# Editing a nanobody against a luciferase-like protein

An arginine stands at one edge of this binding site, offering a positive charge beside a helical surface of prolines, phenylalanines and leucine. It belongs to the target, a luciferase-like domain-containing protein from Actinomycetes. The structures and binding changes described here were all predicted by computer, and none was measured in an experiment.

Target sequence: MAHCRVPWQNQAPLGPVSACPLSGRRLLNGLRVFPHTESGTIPTWVGVGGSPESVVRTARHGFALMLAIIGGDVARFAPFSELFGRALAEFGQPVRPVGVHAPGHVAATDEQAWEEFLPHLEKTMRKVSAERGFRPPTRAELMRDVAPGGALHVGSPETVARKIADSLRTLGATRFDLKYGMAGMAHAHVL

Starting nanobody: QVQLQESGGGLVQAGGSLRLSCAASGRTLGIDAMGWFRQAPGKEREFVAAVSILLGDTYYADSVKGRFTISRDNAKNTVFLQMNSLKPEDTAVYYCAGWLDSSGGFRSSGADYWGKGTQVTVSS

In silico complex, binder last:
């Protein structure tokens, strides 16, 4: 698996789990680009794992943008949404939606969700860090990412729903895909 | 296509300061990071500092941490290297570099754009 280091997720806390440039679109839950020729065109979503160039390329083609956010504070990624809007305008494309793809886990309580999620997250981050030559994040760093504003959407159904709403609001986004698939965890979509 | 132009090099006494600038022109919208390498005579080109254009994160070689500061002015597509407490060992040609994708780190082989370089000479 090729590493796709997202600049906002520099080498100190986390390496991204997203695909490298050769497979940047493979980050997405359901990464596919399907051109439509019908009059009722459904927007094509393209995942972006780390580079402004891939955001600009998405905008050039007039596709919707899916932001893969795997660590750090969600608000730090607002400049990517802003860049997308500027690039759409520069290329003469209509306004297109932005979505968020972020890791998380839902359980009956916040504590249970964290206890279930942490071992899988730590395993994934050790693997990614080893592959990329970065130190793995500490548990304290991961816990900050679970706190309000952080990229890890972990908790009770109510906690996760509230955090998703906050993340969408912060990024001006209209779609959220919850990534469960950290080292074999079940995958789920959030509407 | 992007062009990088360095300025601000020169001669300075040890302990002094210089500020380098690198202006990017052309299609700059997709640049991920900009930064600096240096090359002393008879040595390999080495990384000095870089900044993420969009997010503003900064990265430094150990040899310059605490003495050099990289910053950006996105409105002018320009990055700056403030070099303080200069030592004779800092004498080199300083090259601006740009990356479309810095996910593999700030390796010279991964840089997509280069400036022509500006000489910095630190006298003892």
């Amino acid at each position: 698996m090729a590493h796709c280091r997202v600049p906002w997720q520099n080498q100190a806390p986390l390496g991204p789990v997203s695909a490298c440039p050769l497979s940047g679109r493979r980050l997405l839950n359901g990464l596919r680009v399907f051109p439509h020729t019908e009059s009722g065109t459904i927007p094509t979503w393209v995942g972006v794992g780390g580079s402004p160039e891939s955001v600009v390329r998405t905008a050039r083609h007039g596709f919707a943008l899916m932001l893969a956010i795997i660590g750090g504070d969600v608000a730090r990624f607002a400049p990517f949404s802003e860049l997308f809007g500027r690039a759409l305008a520069e290329f003469g494309q209509p306004v297109r939606p932005v979505g968020v793809h972020a890791p998380g886990h839902v359980a009956a309580t916040d504590e249970q969700a964290w206890e279930e999620f942490l071992p899988h997250l730590e395993k994934t981050m050790r693997k990614v860090s080893a592959e990329r030559g970065f130190r793995p994040p500490t548990r304290a760093e991961l816990m900050r990412d679970v706190a309000p504003g952080g990229a890890l959407h972990v908790g009770s159904p109510e906690t996760v729903a509230r955090k998703i709403a906050d993340s969408l609001r912060t990024l001006g986004a209209t779609r959220f895909d919850l990534k469960y698939g950290m080292a074999g965890m079940a995958h789920a979509h959030v509407l | 296509q992007v062009q990088l132009q360095e300025s601000g090099g020169g001669l300075v006494q040890a302990g002094g300061s210089l500020r380098l600038s690198c202006a990017a022109s052309g299609r700059t919208l997709g640049i991920d990071a900009m930064g600096w390498f240096r090359q002393a005579p008879g040595k390999e080109r080495e990384f000095v500092a870089a900044v993420s254009i969009l997010l503003g994160d900064t990265y430094y070689a150990d040899s310059v941490k605490g003495r050099f500061t990289i910053s950006r002015d996105n409105a002018k597509n320009t990055v700056f290297l403030q070099m303080n407490s200069l030592k004779p060992e800092d004498t080199a040609v300083y090259y601006c570099a740009g990356w479309l994708d810095s996910s593999g780190g700030f390796r010279s082989s991964g840089a997509d754009y280069w400036g022509k370089g500006t000489q910095v000479t630190v006298s003892s």

Residues are numbered sequentially along each chain, without an antibody numbering scheme. At the start, the nanobody's Asp57 paired with that arginine, Arg76, and all three of its binding loops (CDR1, CDR2 and CDR3) touched the target. Each design was compared with the parent sequence, meaning the best one up to that point.

## Tryptophan in place of Leu55

Leu55, in the nanobody's CDR2, rested against the target's Phe80. With tryptophan there, computed binding went up, and this design became the parent sequence.

Trp55 lay against Arg76, Pro79 and Phe80 and formed a hydrogen bond to the Arg76 backbone. The nanobody shifted, and its Leu54 lost touch with the target's Leu83. The broad indole ring probably made up for that by covering more surface than leucine could.

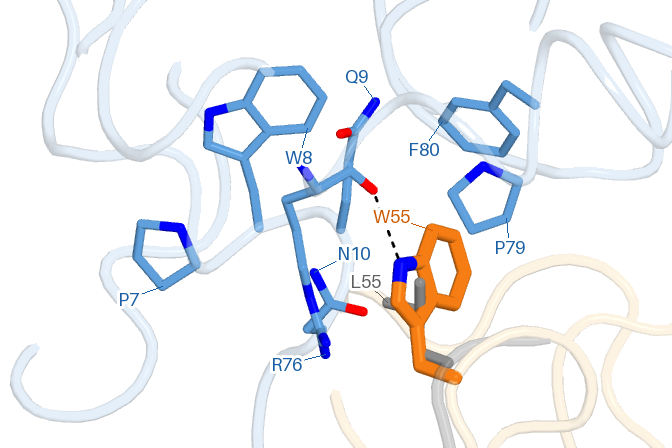
Tryptophan (orange) in place of Leu55 (gray), with target residues including Arg76, Pro79 and Phe80 in blue. Throughout, dashed lines are the polar contacts of just the one model drawn; the description keeps to bonds found in a majority of the models.

## Alanine in place of Gly30, leucine in place of Trp55

Gly30, in CDR1, shared a backbone-to-backbone hydrogen bond with the target's Glu53, while Trp55 held its new contacts around Arg76. Editing both sent computed binding down.

Ala30 touched Glu53 without the hydrogen bond, and Leu55 reached only Arg76 and Phe80. As the pose moved, the nanobody's Leu100 also left Glu53. Giving up tryptophan plausibly hurt, but alanine's share could not be separated out.

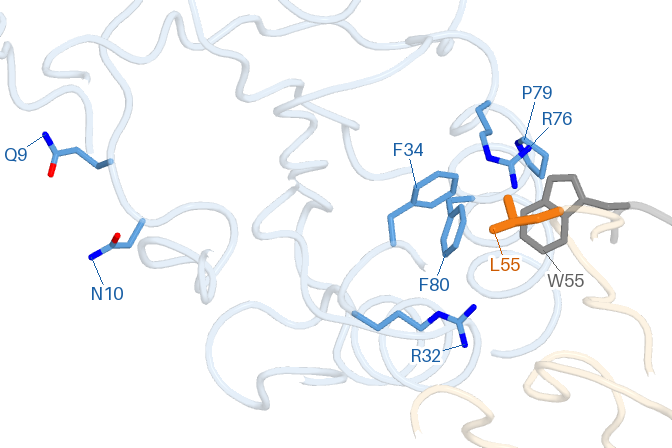
Leucine in place of Trp55, near the target's Arg76, Pro79 and Phe80.

## Valine in place of Leu100

Leu100, in CDR3, leaned on the target's Glu53. Computed binding fell sharply with valine, and the model could no longer place the nanobody reliably. Valine is shorter and branches closer to the backbone, so it may have fallen short of Glu53 or disturbed the loop.

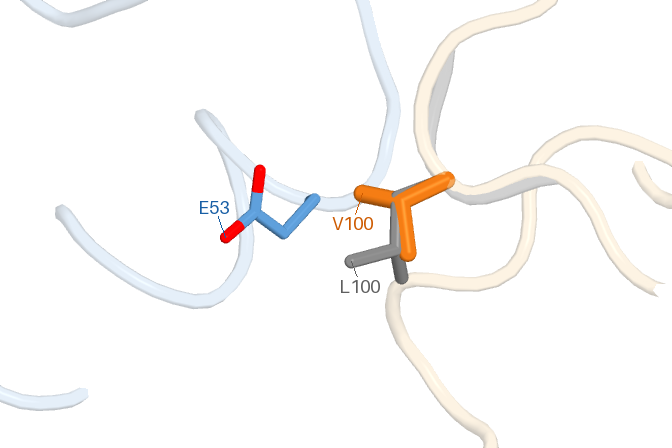
Valine in place of Leu100, overlaid on the parent pose beside the target's Glu53.

## Leucine in place of Phe106

Phe106, also in CDR3, had no consistent contact with the target. Leucine there brought computed binding far down and left the pose uncertain. Interface contacts did not explain the loss.

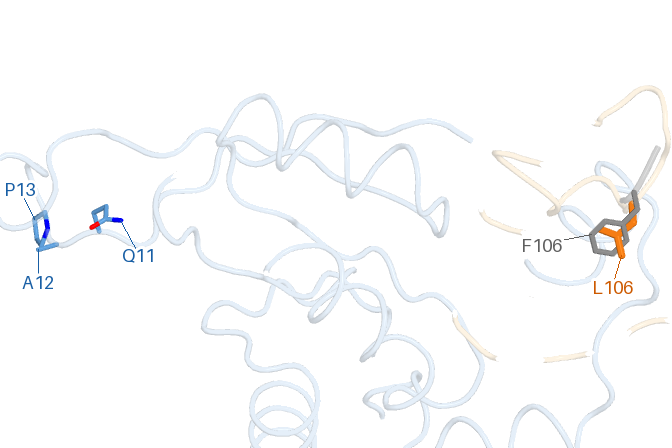
Leucine in place of Phe106, with the target's Gln11, Ala12 and Pro13.

## Tyrosine in place of Gly30

This edit put a large ring on the CDR1 residue whose backbone bonded to the target's Glu53. Computed binding went down steeply, and no dependable pose emerged. With the two backbones so close, there was probably little room for tyrosine.

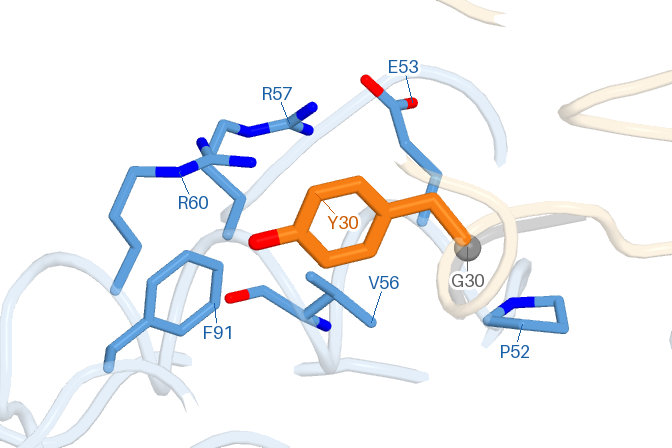
Tyrosine in place of Gly30, overlaid on the parent pose near the target's Pro52, Glu53 and Val56.

## Phenylalanine in place of Gly30, glycine in place of Trp55

Here the nanobody's Gly30, next to the target's Glu53, gained a ring, while Trp55 lost the one it laid across Arg76, Pro79 and Phe80. The result was a large drop in computed binding and an unresolved pose. Crowding at 30, lost surface at 55, or both could have been responsible.

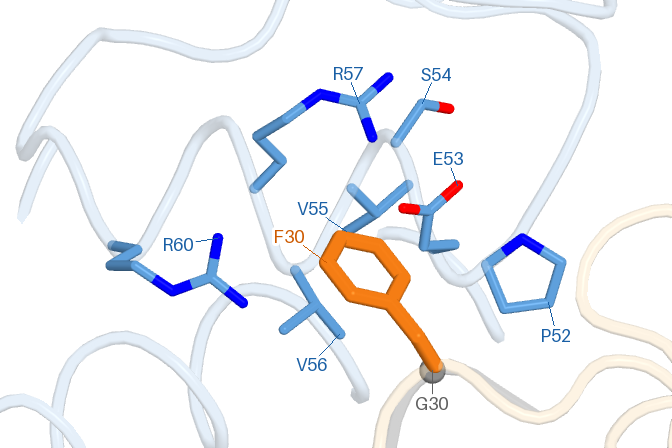
Phenylalanine in place of Gly30, overlaid on the parent pose near the target's Pro52, Glu53 and Val56.

## Methionine in place of Asp32

Asp32, in CDR1, sat against the target's Pro52. Methionine took computed binding a long way down, leaving no trustworthy arrangement. A hydrophobic side chain might seem a natural partner for proline, but aspartate's carboxylate may have been helping to shape the loop.

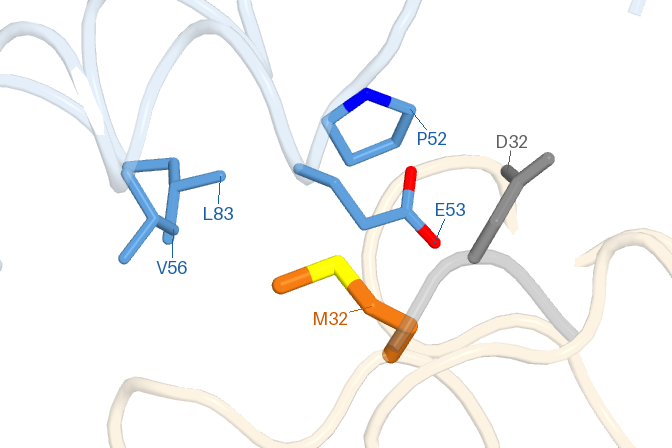
Methionine in place of Asp32, with the target's Pro52, Glu53, Val56 and Leu83.

## Methionine in place of Phe106

This design gave a flexible side chain to CDR3 position 106, where phenylalanine had no lasting hold on the target. Computed binding dropped heavily, and the pose was again unsettled. Since neither leucine nor methionine could substitute, the aromatic ring may have supported the nanobody's own structure.

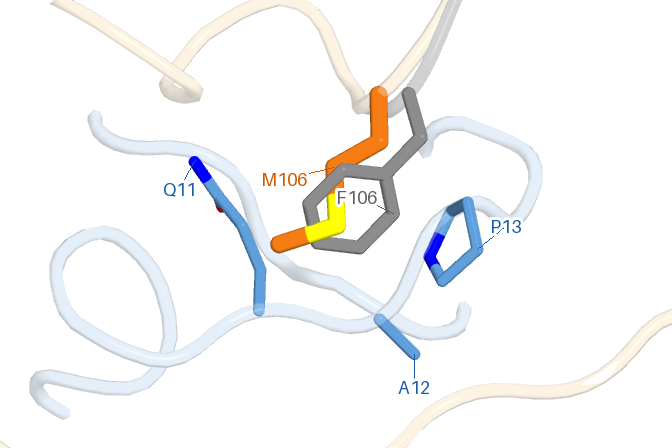
Methionine in place of Phe106, overlaid on the parent pose near the target's Gln11, Ala12 and Pro13.

## Arginine in place of Asp57

Asp57, in CDR2, formed the salt bridge with the target's Arg76. When its charge was reversed, computed binding went far down and the model found no convincing placement. The likely cause was that two positive groups now met where opposite charges had paired.

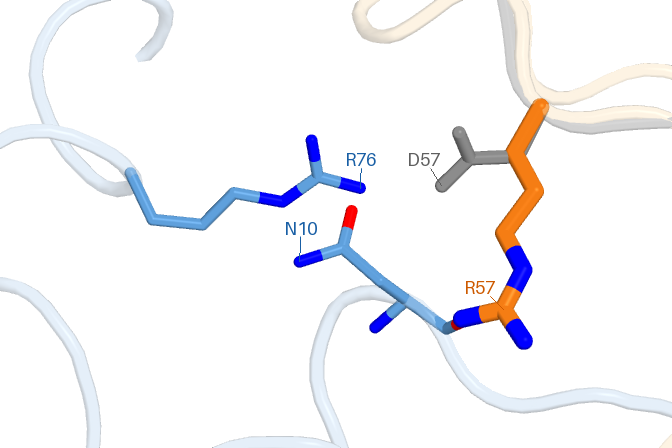
Arginine in place of Asp57, overlaid on the parent pose with the target's Asn10 and Arg76.

## Tyrosine in place of Leu54

Leu54, in CDR2, touched the target's Pro52, Pro79 and Phe80. Tyrosine raised computed binding and joined Trp55 in the parent sequence.

Tyr54 kept those partners and recovered Leu83. In the adjusted pose, the nanobody's Leu29 reached the target's Arg86, and Trp55 gained Phe77 while giving up Pro79 and its hydrogen bond. The longer, flat side chain probably spanned this nonpolar patch better, and the tryptophan's hydrogen bond appeared to be dispensable.

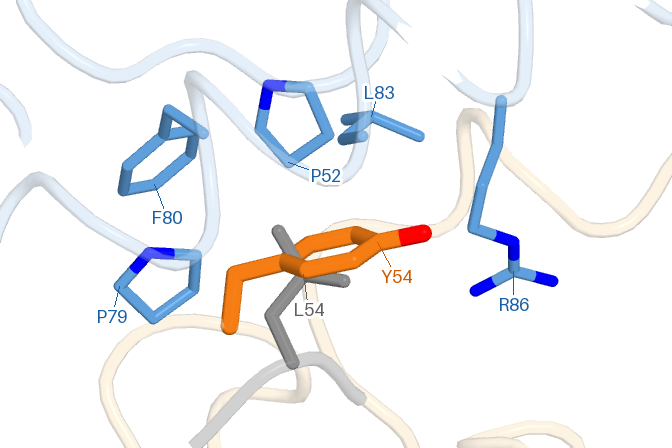
Tyrosine in place of Leu54, among the target's Pro52, Pro79, Phe80, Leu83 and Arg86.

## Valine in place of Ile31

Ile31, in CDR1, only grazed the target's Pro52. Trimming it by one carbon to valine pushed computed binding sharply down, with no reliable pose. So faint a contact did not account for this, though isoleucine may have braced the loop internally.

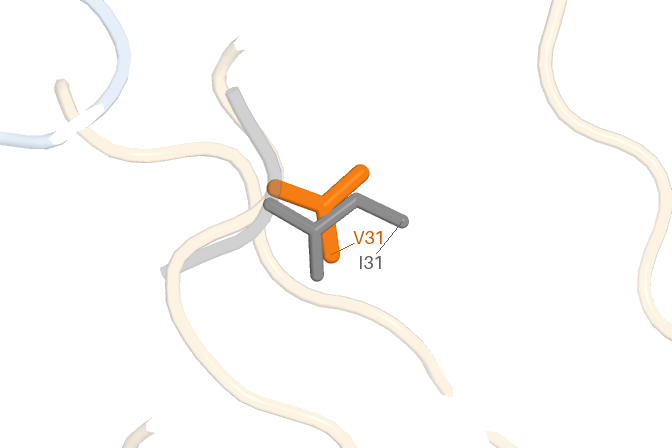
Valine in place of Ile31, overlaid on the parent pose, with no target residue close enough to be drawn.

## Serine in place of Asp32

The nanobody's Asp32 still rested on the target's Pro52 when it was exchanged for small, polar serine. Computed binding went down by a wide margin, and the nanobody's position became unclear. Serine and methionine both lack the carboxylate, which suggested that aspartate's charge or hydrogen bonding mattered.

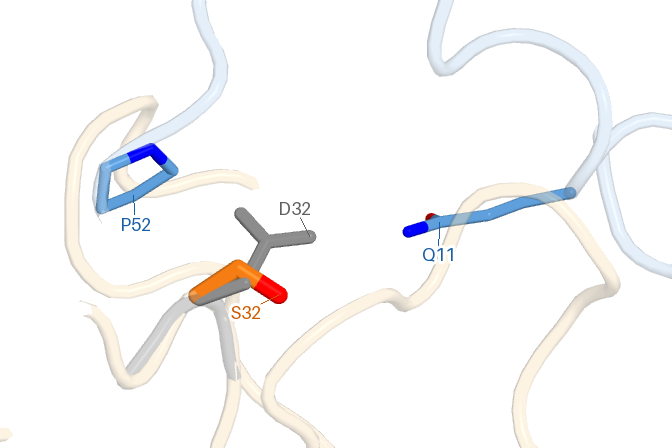
Serine in place of Asp32, overlaid on the parent pose near the target's Gln11 and Pro52.

## Arginine in place of Gly30

By now Gly30 in CDR1 only brushed the target's Pro52, Glu53 and Val56. With arginine, computed binding plunged and no clear pose remained. A possible salt bridge to Glu53 did not rescue it. As with tyrosine, the side chain was probably too big for the space.

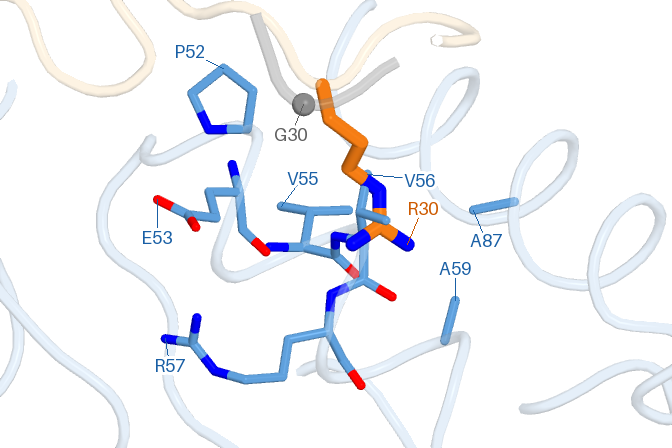
Arginine in place of Gly30, overlaid on the parent pose near the target's Pro52, Glu53, Val56 and Arg57.

## Phenylalanine in place of Arg27, alanine in place of Gly30

Both CDR1 residues made only glancing contact with the target, Arg27 with Glu90 and Phe91, and Gly30 with Pro52, Glu53 and Val56. Computed binding went up, and both edits entered the parent sequence.

The pose shifted, with Phe27 settling against Val56, Glu90 and Phe91 and Ala30 meeting Val56. A nonpolar ring plausibly suited Val56 and Phe91 better than arginine had, while alanine's methyl group was small enough to fit. Neither edit was tested alone, so the gain belonged to the pair.

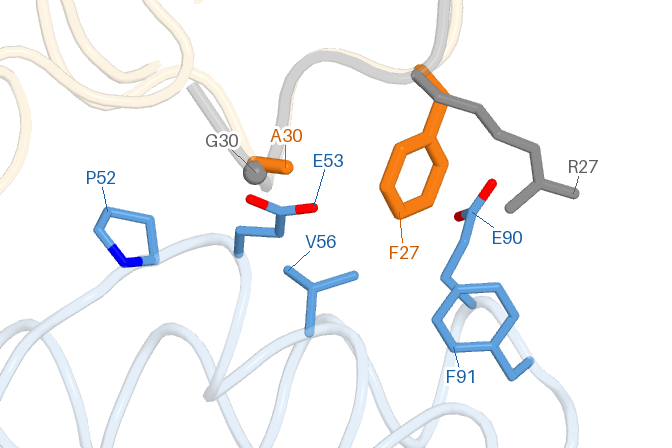
Phenylalanine in place of Arg27 and alanine in place of Gly30, with the target's Pro52, Glu53, Val56, Glu90 and Phe91.

## Valine in place of Tyr54

Tyr54, in CDR2, spanned the target's Pro52, Pro79, Phe80 and Leu83. Valine drove computed binding far down.

Val54 kept the first three partners but missed Leu83. The nanobody moved, and a new hydrogen bond from its Trp55 to the backbone of the target's Gly50 did not compensate. Leucine had worked here without reaching Leu83, so valine's smaller size or branching near the backbone probably mattered too.

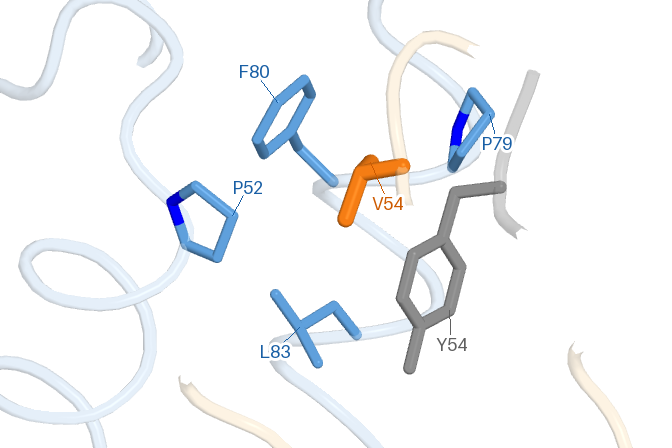
Valine in place of Tyr54, with the target's Pro52, Pro79, Phe80 and Leu83.

## What this target wants from a binder

The best design carried Phe27, Ala30, Tyr54 and Trp55. Its computed binding was far above that of the starting nanobody, and its interface was modelled with confidence.

Final nanobody: QVQLQESGGGLVQAGGSLRLSCAASGFTLAIDAMGWFRQAPGKEREFVAAVSIYWGDTYYADSVKGRFTISRDNAKNTVFLQMNSLKPEDTAVYYCAGWLDSSGGFRSSGADYWGKGTQVTVSS

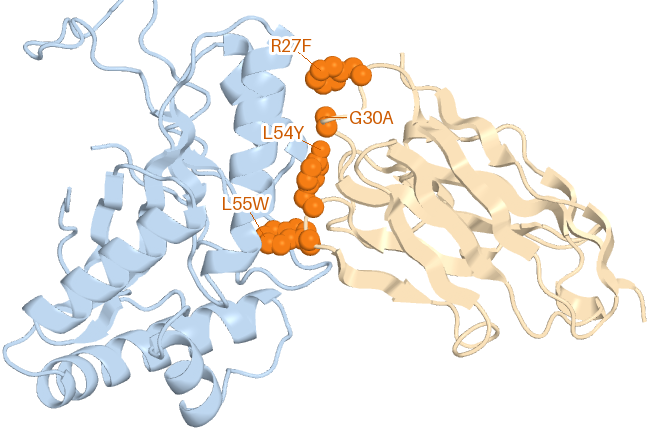
The final complex, with the target in pale blue, the nanobody in pale orange and the side chains that differ from the start as orange spheres.

The predictions favor large aromatic side chains in CDR2: tyrosine at 54 across the target's Pro52, Pro79, Phe80 and Leu83, and tryptophan at 55 against Gly50, Arg76, Phe77 and Phe80. Beside them, they favor a negative charge at 57 to pair with Arg76.

In CDR1, they favor phenylalanine at 27 together with alanine at 30, both meeting the target's Val56, with the ring extending to Glu90 and Phe91. The nanobody's Leu29, never edited, covered Leu83, Arg86 and Ala87, and its Asp32 is best kept against Pro52.

The computed results argue against bulk at nanobody position 30, a small side chain at 54 and a positive charge at 57. They also advise caution with Ile31, Leu100 and Phe106, which made no substantial target contact in the final model, yet tolerated none of the replacements tried.